A phenylalanine in a loop of the Veg protein from Lentilactobacillus offers a binder a broad aromatic surface. Beside it lie a proline, an alanine and strands bearing valines, serines and an arginine. A helical minibinder of 93 residues was modelled against this site and mutated in successive rounds, each compared with the best design so far, called the parent sequence. All structures and binding outcomes here came from computation, and none was measured.

Target sequence: MPITLSVIKHKIDDHLGQHISVTSQIGRRKTATREGILRETFPAVFVVELDKDSSLNRVSYSYTDVLTKNIKIEFGANQTD

Starting binder sequence: SSEALNRFFDALIELMSVPVDEMPKVMKRLKKVVRKYGKSKELAREFKEQTLKHIRAAKNVIEVSPEYAEPYKEVLRRLKELLAYIEEVEKKQ

This is the structural model for those sequences.
């Protein structure tokens, strides 16, 4: 079944306020993972409030990057012990 | 500094969320942050990267979301204006 931007946005909207882990490509064979709370969703991007250990308060990601698999998201996972 | 990036990001997201008639005020705040910090090559690079990311995202909204297309055409115009301003300030080093 083809996934569309509308399906991706709907899934993300349904998890507003939950913990989210976002893994993104930052270079050849390199990834970076950021964790936080899914605080806001906008038509173009969703916004994650990063854990206090991060120097940045918030970061945004595009729904298109999820669709093209430039980023991978995981919901509902709390930090493990 | 992380303060500069956080202030820039907050104002950038505000641009994406306010009514069209409020966008000039948000642009003024964005340009103020760029004037204060944008002579730093490292910060200018970060500001450009964030702006380009949101330009891409705004273009996608215009293509696929008819109910948001018109306000997001203005968002896109403002983001391109911002990108040009960042480059202008960066050149003045």
């Amino acid at each position: 079944m083809p996934i569309t931007l509308s399906v991706i946005k709907h899934k993300i909207d349904d998890h507003l306020g939950q913990h989210i882990s976002v893994t993104s490509q930052i270079g050849r064979r390199k990834t970076a993972t950021r964790e936080g709370i899914l605080r806001e969703t906008f038509p173009a991007v969703f916004v994650v409030e990063l854990d206090k250990d991060s120097s940045l308060n918030r970061v945004s990601y595009s729904y298109t990057d999820v669709l093209t698999k430039n980023i991978k998201i995981e919901f509902g996972a709390n930090q493990t012990d | 500094s992380s303060e500069a990036l956080n202030r820039f990001f907050d104002a950038l997201i505000e641009l994406m969320s306010v009514p069209v008639d409020e966008m000039p005020k948000v642009m003024k705040r964005l340009k103020k942050v760029v004037r204060k910090y944008g002579k730093s090559k490292e910060l200018a690079r970060e500001f450009k990267e964030q702006t380009l990311k949101h330009i891409r995202a705004a273009k996608n909204v215009i293509e696929v979301s008819p109910e948001y297309a018109e306000p997001y055409k203005e968002v896109l115009r403002r983001l391109k204006e911002l990108l040009a301003y960042i480059e202008e300030v960066e050149k003045k080093q």

In the starting model, the binder's first helix ran from the target's Ser55–Asn57 loop across the strands to Phe42. Its third helix met target Ser60, Val45, Ala44 and Thr64, and tyrosines from its fourth rested on target Pro43. All mutations were made in the binder.

## Round 1: D10Y

With D10Y, in the first helix, predicted binding was reduced. Binder Asp10 had formed a salt bridge with target Arg58, whereas the tyrosine variant could not be placed on the target with confidence. Removing the negative charge opposite the arginine was a plausible cause.

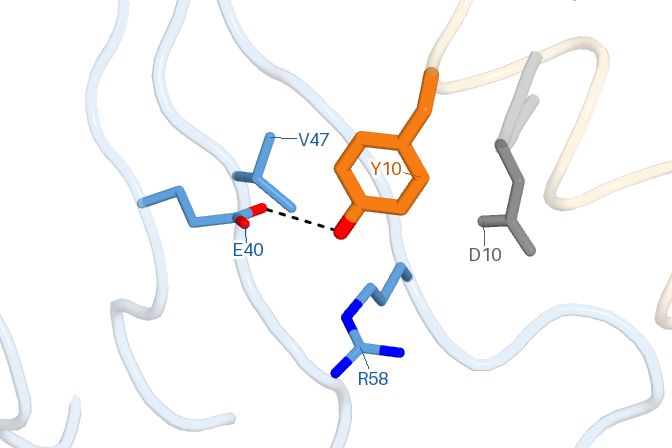
D10Y is shown near target Glu40, Val47 and Arg58, with the old side chain gray, the new one orange and target residues blue, as in all close-ups. Throughout, dashed lines are the polar contacts of just the one model drawn; the text follows the consensus of the predictions, so the two can differ.

## Round 2: N6L

N6L, one turn earlier, was expected to reduce affinity. Binder Asn6 had lain against target Asn57 and hydrogen-bonded to its backbone. Leucine is similar in size but has no polar group to make that bond, which may explain why no reliable bound arrangement emerged.

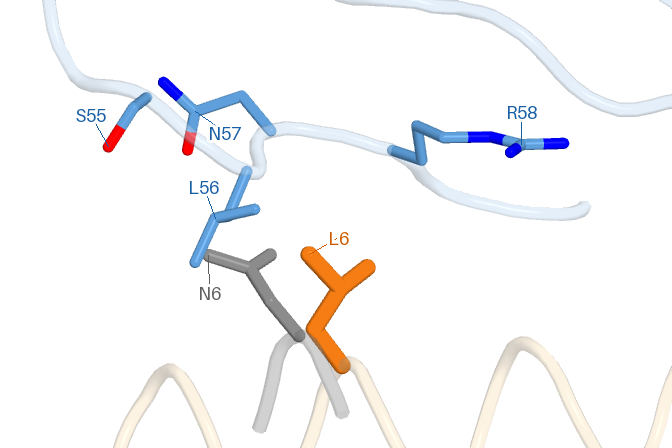
N6L is shown with target Ser55, Leu56, Asn57 and Arg58.

## Round 3: K53M

K53M, in the third helix, brought a large predicted gain. Binder Lys53 had hydrogen-bonded to the backbone of target Ser60; methionine instead packed against target Val45, Tyr61 and Ser62. A flexible, uncharged chain probably suited this partly nonpolar patch, since it can be buried without the cost of stripping water from a charge.

The first helix also adjusted: binder Asn6 reached target Leu56 and binder Ile13 reached Arg58, while binder Phe9 drew away from Val47, Arg58 and Ser60. K53M was carried into the parent sequence.

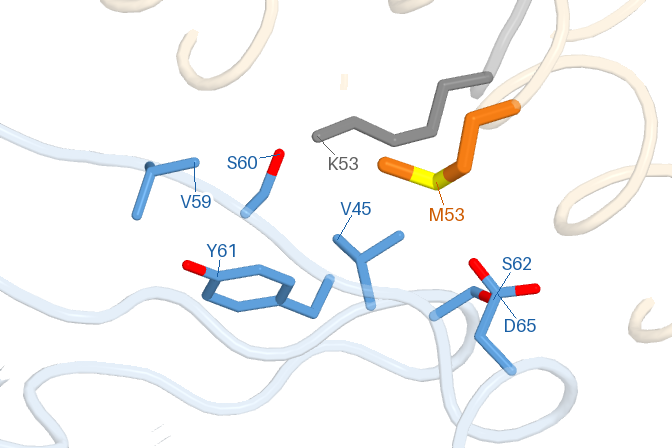
K53M is shown with target Val45, Val59, Ser60, Tyr61, Ser62 and Asp65.

## Round 4: A57G

Predicted binding was essentially unchanged by A57G, also in the third helix. Binder Ala57 had rested on target Ala44, which glycine only grazed, and binder Tyr72 lost its hold on Ala44 too. New contacts may have compensated: binder Met16 met target Phe42, binder His54 met Val45, and binder Gln50 hydrogen-bonded to the Ser60 backbone. The parent sequence kept alanine.

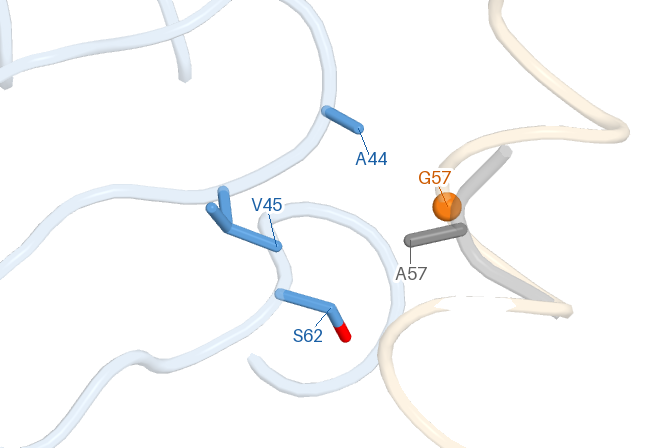
A57G is shown with target Ala44, Val45 and Ser62.

## Round 5: N6L and Y72L

When N6L was paired with Y72L in the fourth helix, the modelled interaction became much weaker. Binder Asn6 had been hydrogen-bonding to the backbone at target Ser55 and Asn57, but leucine merely brushed Ser55 and Leu56. Binder Leu72 kept tyrosine's contact with target Pro43 while losing Ala44.

Binder Phe9 regained its original contacts, but binder Ser2, Ile13 and Ser17 lost theirs with target Ser55, Arg58 and Phe42, respectively. N6L had already been unfavorable alone; the share due to Y72L was not isolated.

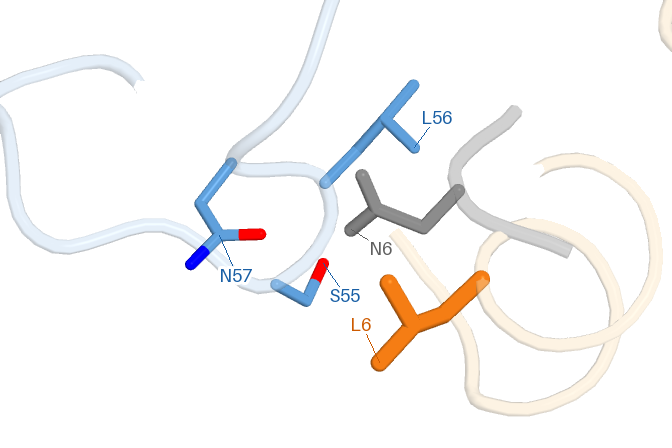
N6L is shown with target Ser55, Leu56 and Asn57.

## Round 6: F9N

F9N, in the first helix, made no appreciable difference to predicted binding. Binder Phe9 had packed on target Leu56, whereas asparagine hydrogen-bonded to the backbone of target Arg58. Elsewhere, binder His54 lost its hydrogen bond to target Ser60. The aromatic ring seemed replaceable here, but the mutation was not adopted.

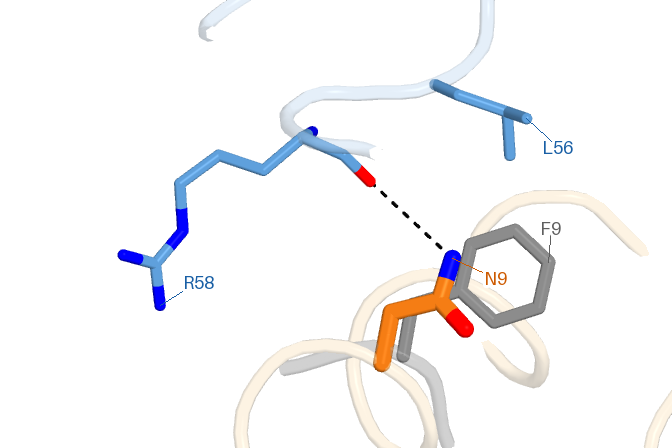
F9N is shown with target Leu56 and Arg58.

## Round 7: L5F and V61S

Together, L5F in the first helix and V61S in the third produced a large predicted loss. Binder Leu5 had packed on target Leu56, and binder Val61 on target Pro43 and Ala44. The variant's position on the target was uncertain. Phenylalanine may have been too bulky, or serine too small and polar to cover the loop, but the pair could not distinguish these possibilities.

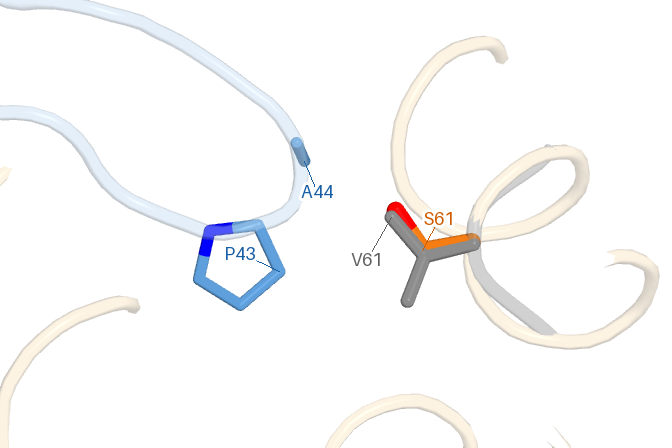
V61S is shown with target Pro43 and Ala44, the variant laid onto the parent sequence's pose.

## Round 8: M16H and V75I

M16H in the first helix, with V75I in the fourth, was expected to enhance affinity greatly. Binder Met16 had only skimmed target Phe42 and Ala44, while histidine packed against Phe42 and Val45. Its flat ring plausibly fitted the aromatic and branched side chains there. Binder Ile13 also gained contact with target Ser60, and binder His54 with Val45.

Neither valine nor isoleucine at binder position 75 touched the target consistently, though an effect through the binder's own packing remained possible. The credit therefore belonged to the pair, and both mutations entered the parent sequence.

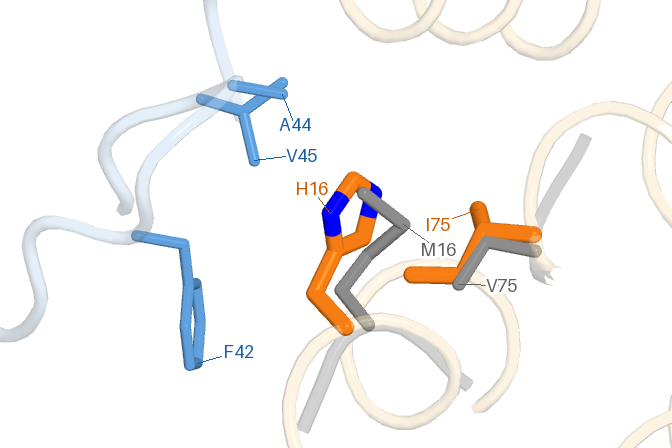
M16H and V75I are shown with target Phe42, Ala44 and Val45.

## Round 9: S2N

S2N, at the start of the first helix, was computed to be about neutral. Binder Ser2 had touched target Ser55, and asparagine touched Leu56 instead. One peripheral contact apparently substituted for another, and serine stayed.

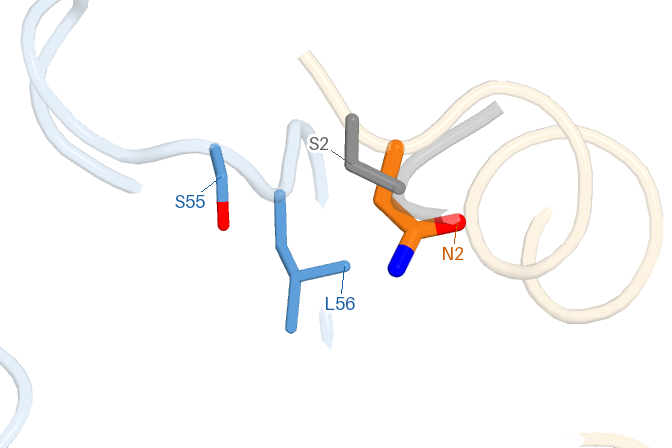
S2N is shown with target Ser55 and Leu56.

## Round 10: F9L

After F9L, the modelled interaction was about as strong as before. Binder Phe9 now lay on target Val59, while leucine made only glancing contact with Leu56, Arg58 and Val59. As with asparagine, the result suggested that the ring's packing contributed little. Phenylalanine was retained.

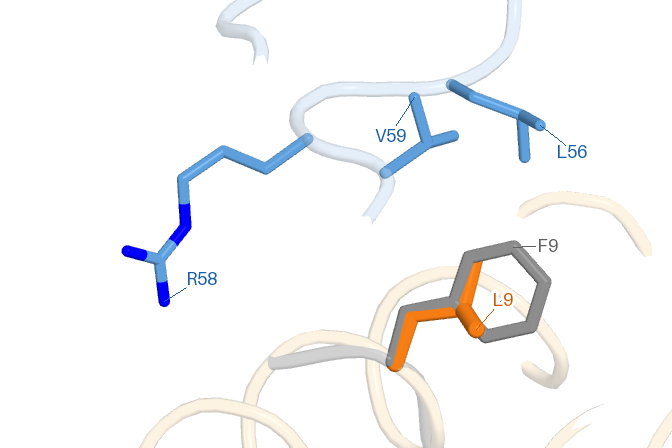
F9L is shown with target Leu56, Arg58 and Val59.

## Round 11: F9Q and A57V

Combining F9Q with A57V sharply reduced predicted binding. Binder Gln9 gave up the packing on target Val59 and only brushed the strand from Arg58 to Ser60. Binder Val57 kept alanine's contact with target Ala44 and added Ser62. A branched side chain may have crowded this close approach, although its effect could not be separated from that of glutamine.

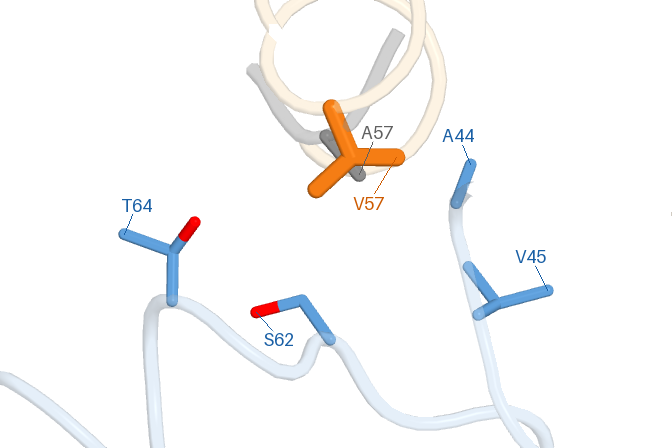
A57V is shown with target Ala44, Val45, Ser62 and Thr64.

## Round 12: F9V and H54Q

The pair F9V and H54Q was computed to be strongly unfavorable. Binder Val9 scarcely reached target Arg58 and Val59. In the third helix, Gln54 preserved histidine's hydrogen bond to target Ser60 but lost its packing on Val45. Both mutations thus removed contact with target valines, and either may have mattered; keeping the hydrogen bond was not enough.

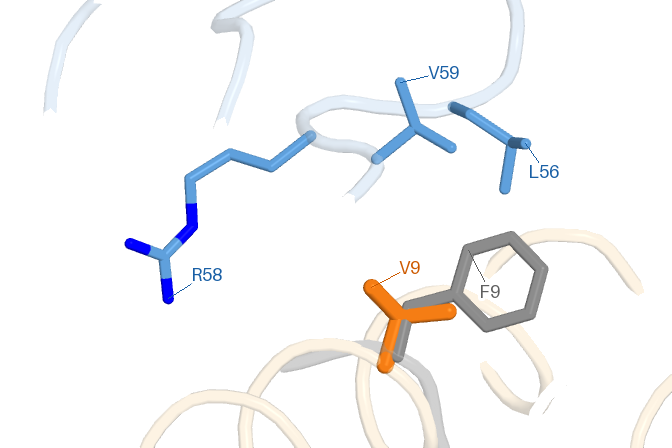
F9V is shown with target Leu56, Arg58 and Val59.

## Round 13: S2Q and F9Q

A predicted loss followed S2Q with F9Q. Binder Gln2 touched target Ser55 as serine had, while binder Gln9 again sat loosely over Arg58, Val59 and Ser60. Binder Asn6 also lost its hydrogen bond to the target Ser55 backbone. That indirect change may have contributed, but neither glutamine was tested alone.

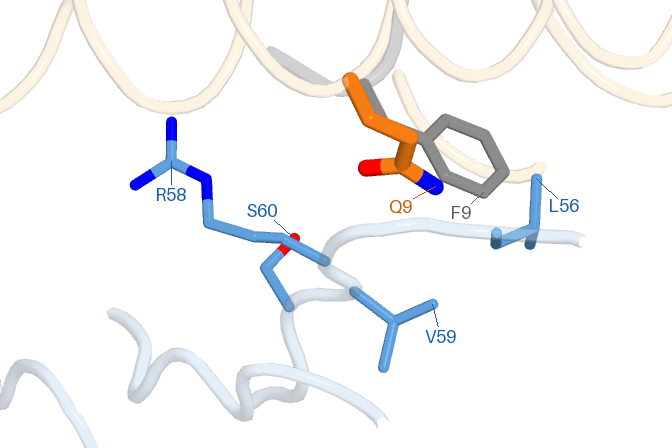
F9Q is shown with target Leu56, Arg58, Val59 and Ser60.

## Round 14: D10E

D10E left predicted binding about level. Glutamate preserved the salt bridge from binder position 10 to target Arg58 and added some packing against it. Set beside D10Y, this suggested that the charge mattered more than the length of the chain carrying it. Aspartate remained in the parent sequence.

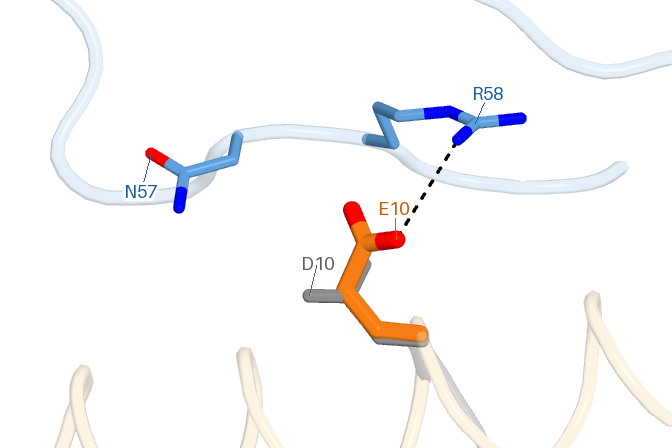
D10E is shown with target Asn57 and Arg58.

## Round 15: A57L and A58N

With the neighboring third-helix mutations A57L and A58N, the modelled interaction weakened greatly. Binder Ala57 had packed on target Ala44, and binder Ala58 had just grazed it. No dependable complex was obtained for the variant. Both replacements were larger, so crowding against the loop was a reasonable inference, without singling out either.

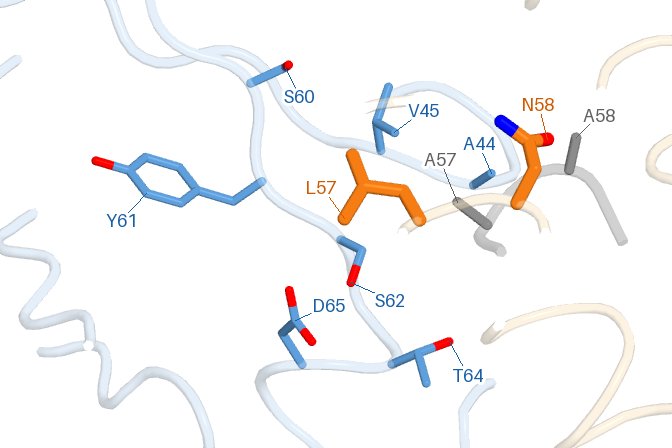
A57L and A58N are shown with target Ala44, Val45, Ser60, Tyr61, Ser62, Thr64 and Asp65.

## Round 16: A58K

A58K alone was expected to reduce affinity substantially. Binder Ala58 had made only marginal contact with target Ala44, yet the lysine variant could not be confidently positioned. So light a contact did not explain the loss. There may have been no room for a long, charged side chain, or the binder's own packing may have suffered.

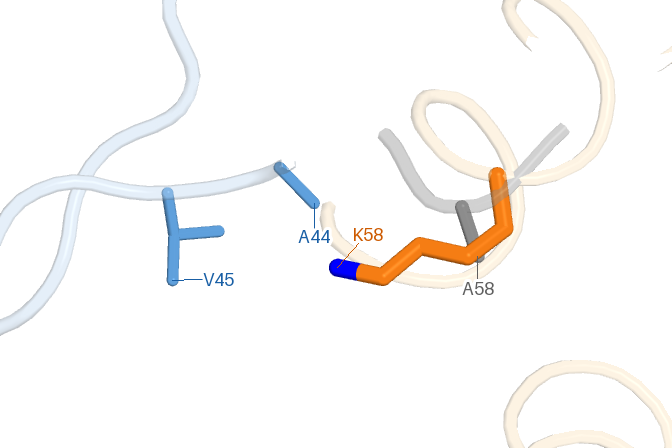
A58K is shown with target Ala44 and Val45, the variant laid onto the parent sequence's pose.

## Round 17: N6E and D21K

N6E, together with D21K in the second helix, gave a large predicted loss. Binder Glu6 hydrogen-bonded to target Asn57 but lost asparagine's backbone bonds and its packing on Leu56 and Asn57. Unlike an amide, a carboxylate cannot donate a hydrogen bond to a backbone carbonyl.

Binder Phe9 returned to target Val47, Arg58 and Ser60, while binder Ile13 left the latter two and binder Ser2 left Ser55. Binder position 21 had no persistent target contact with either residue, but an effect of its charge reversal could not be excluded.

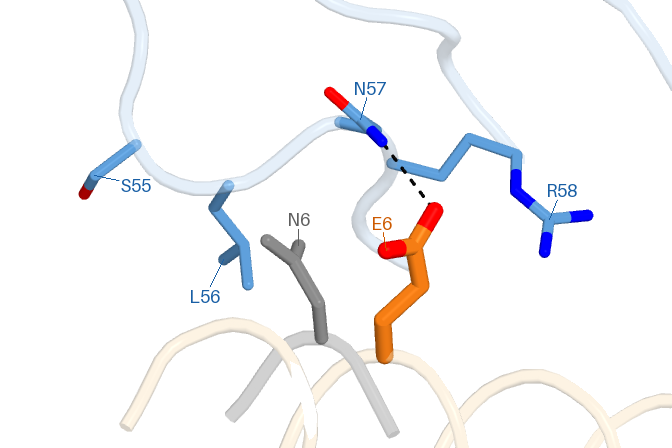
N6E is shown with target Ser55, Leu56, Asn57 and Arg58.

## Round 18: M53Q

M53Q was computed to be unfavorable. Binder Met53 had packed on target Tyr61 and Ser62; glutamine kept Tyr61, lost Ser62 and hydrogen-bonded to target Asp65. Like the original lysine, it offered a polar bond where nonpolar packing appeared to be worth more.

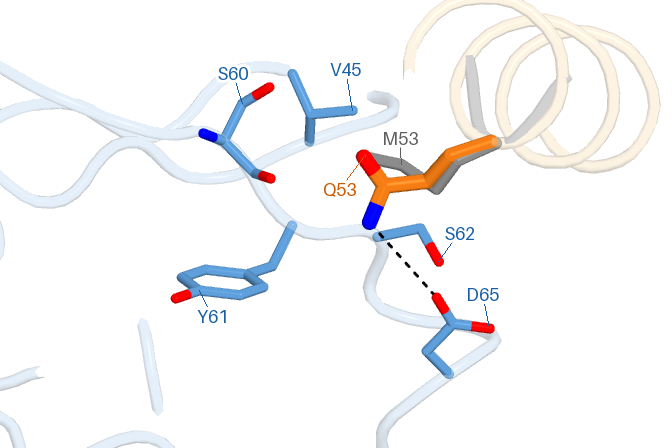
M53Q is shown with target Val45, Ser60, Tyr61, Ser62 and Asp65.

## Round 19: Y68F

Predicted binding held steady with Y68F, in the fourth helix. Both rings packed on target Pro43, suggesting that the aromatic face made the useful contact and the hydroxyl added little. The parent sequence kept tyrosine.

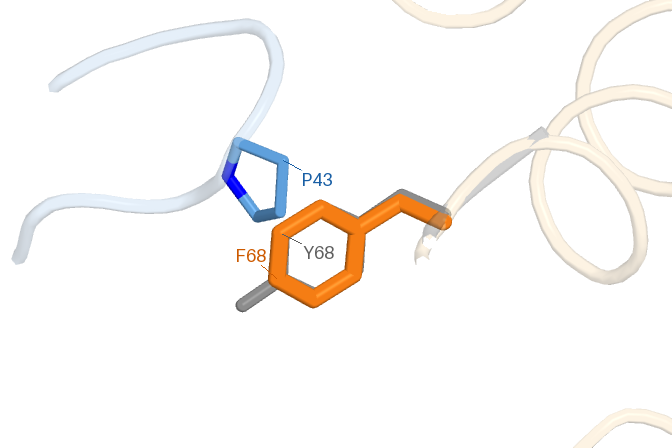
Y68F is shown with target Pro43.

## What the target favored

The best design was the parent sequence from round 8, carrying M16H, K53M and V75I. Its interface was modelled with confidence, and its predicted binding was much improved over the start.

Final binder sequence: SSEALNRFFDALIELHSVPVDEMPKVMKRLKKVVRKYGKSKELAREFKEQTLMHIRAAKNVIEVSPEYAEPYKEILRRLKELLAYIEEVEKKQ

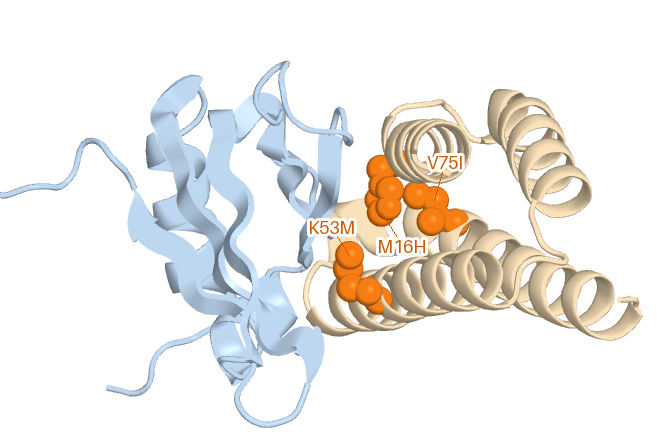
The final complex is shown with the target pale blue, the binder pale orange and the side chains that differ from the start as orange spheres.

The predictions favored close packing across the target's nonpolar patches. Methionine at binder position 53, against target Tyr61 and Ser62, had the clearest support. Histidine at 16 covered target Phe42 and Val45, though it was tested only alongside Ile75. Binder His54 combined packing on Val45 with a hydrogen bond to Ser60, and binder Ile13, never varied, lay across the strands. Binder Val61, Tyr68 and Tyr72 covered the target's Pro43–Ala44 loop, with either aromatic ring serving at 68.

Polar groups were favored where they had specific partners: asparagine at binder position 6 for the backbone of target Ser55 and Asn57, and either acidic residue at 10 for target Arg58. Binder positions 2 and 9 tolerated the single mutations tried, although every pair involving them lowered predicted binding. The models argued against removing the amide at 6 or the charge at 10, placing a polar or charged residue at 53, and, with less certainty about the cause, enlarging the binder's alanines at 57 and 58 beside target Ala44.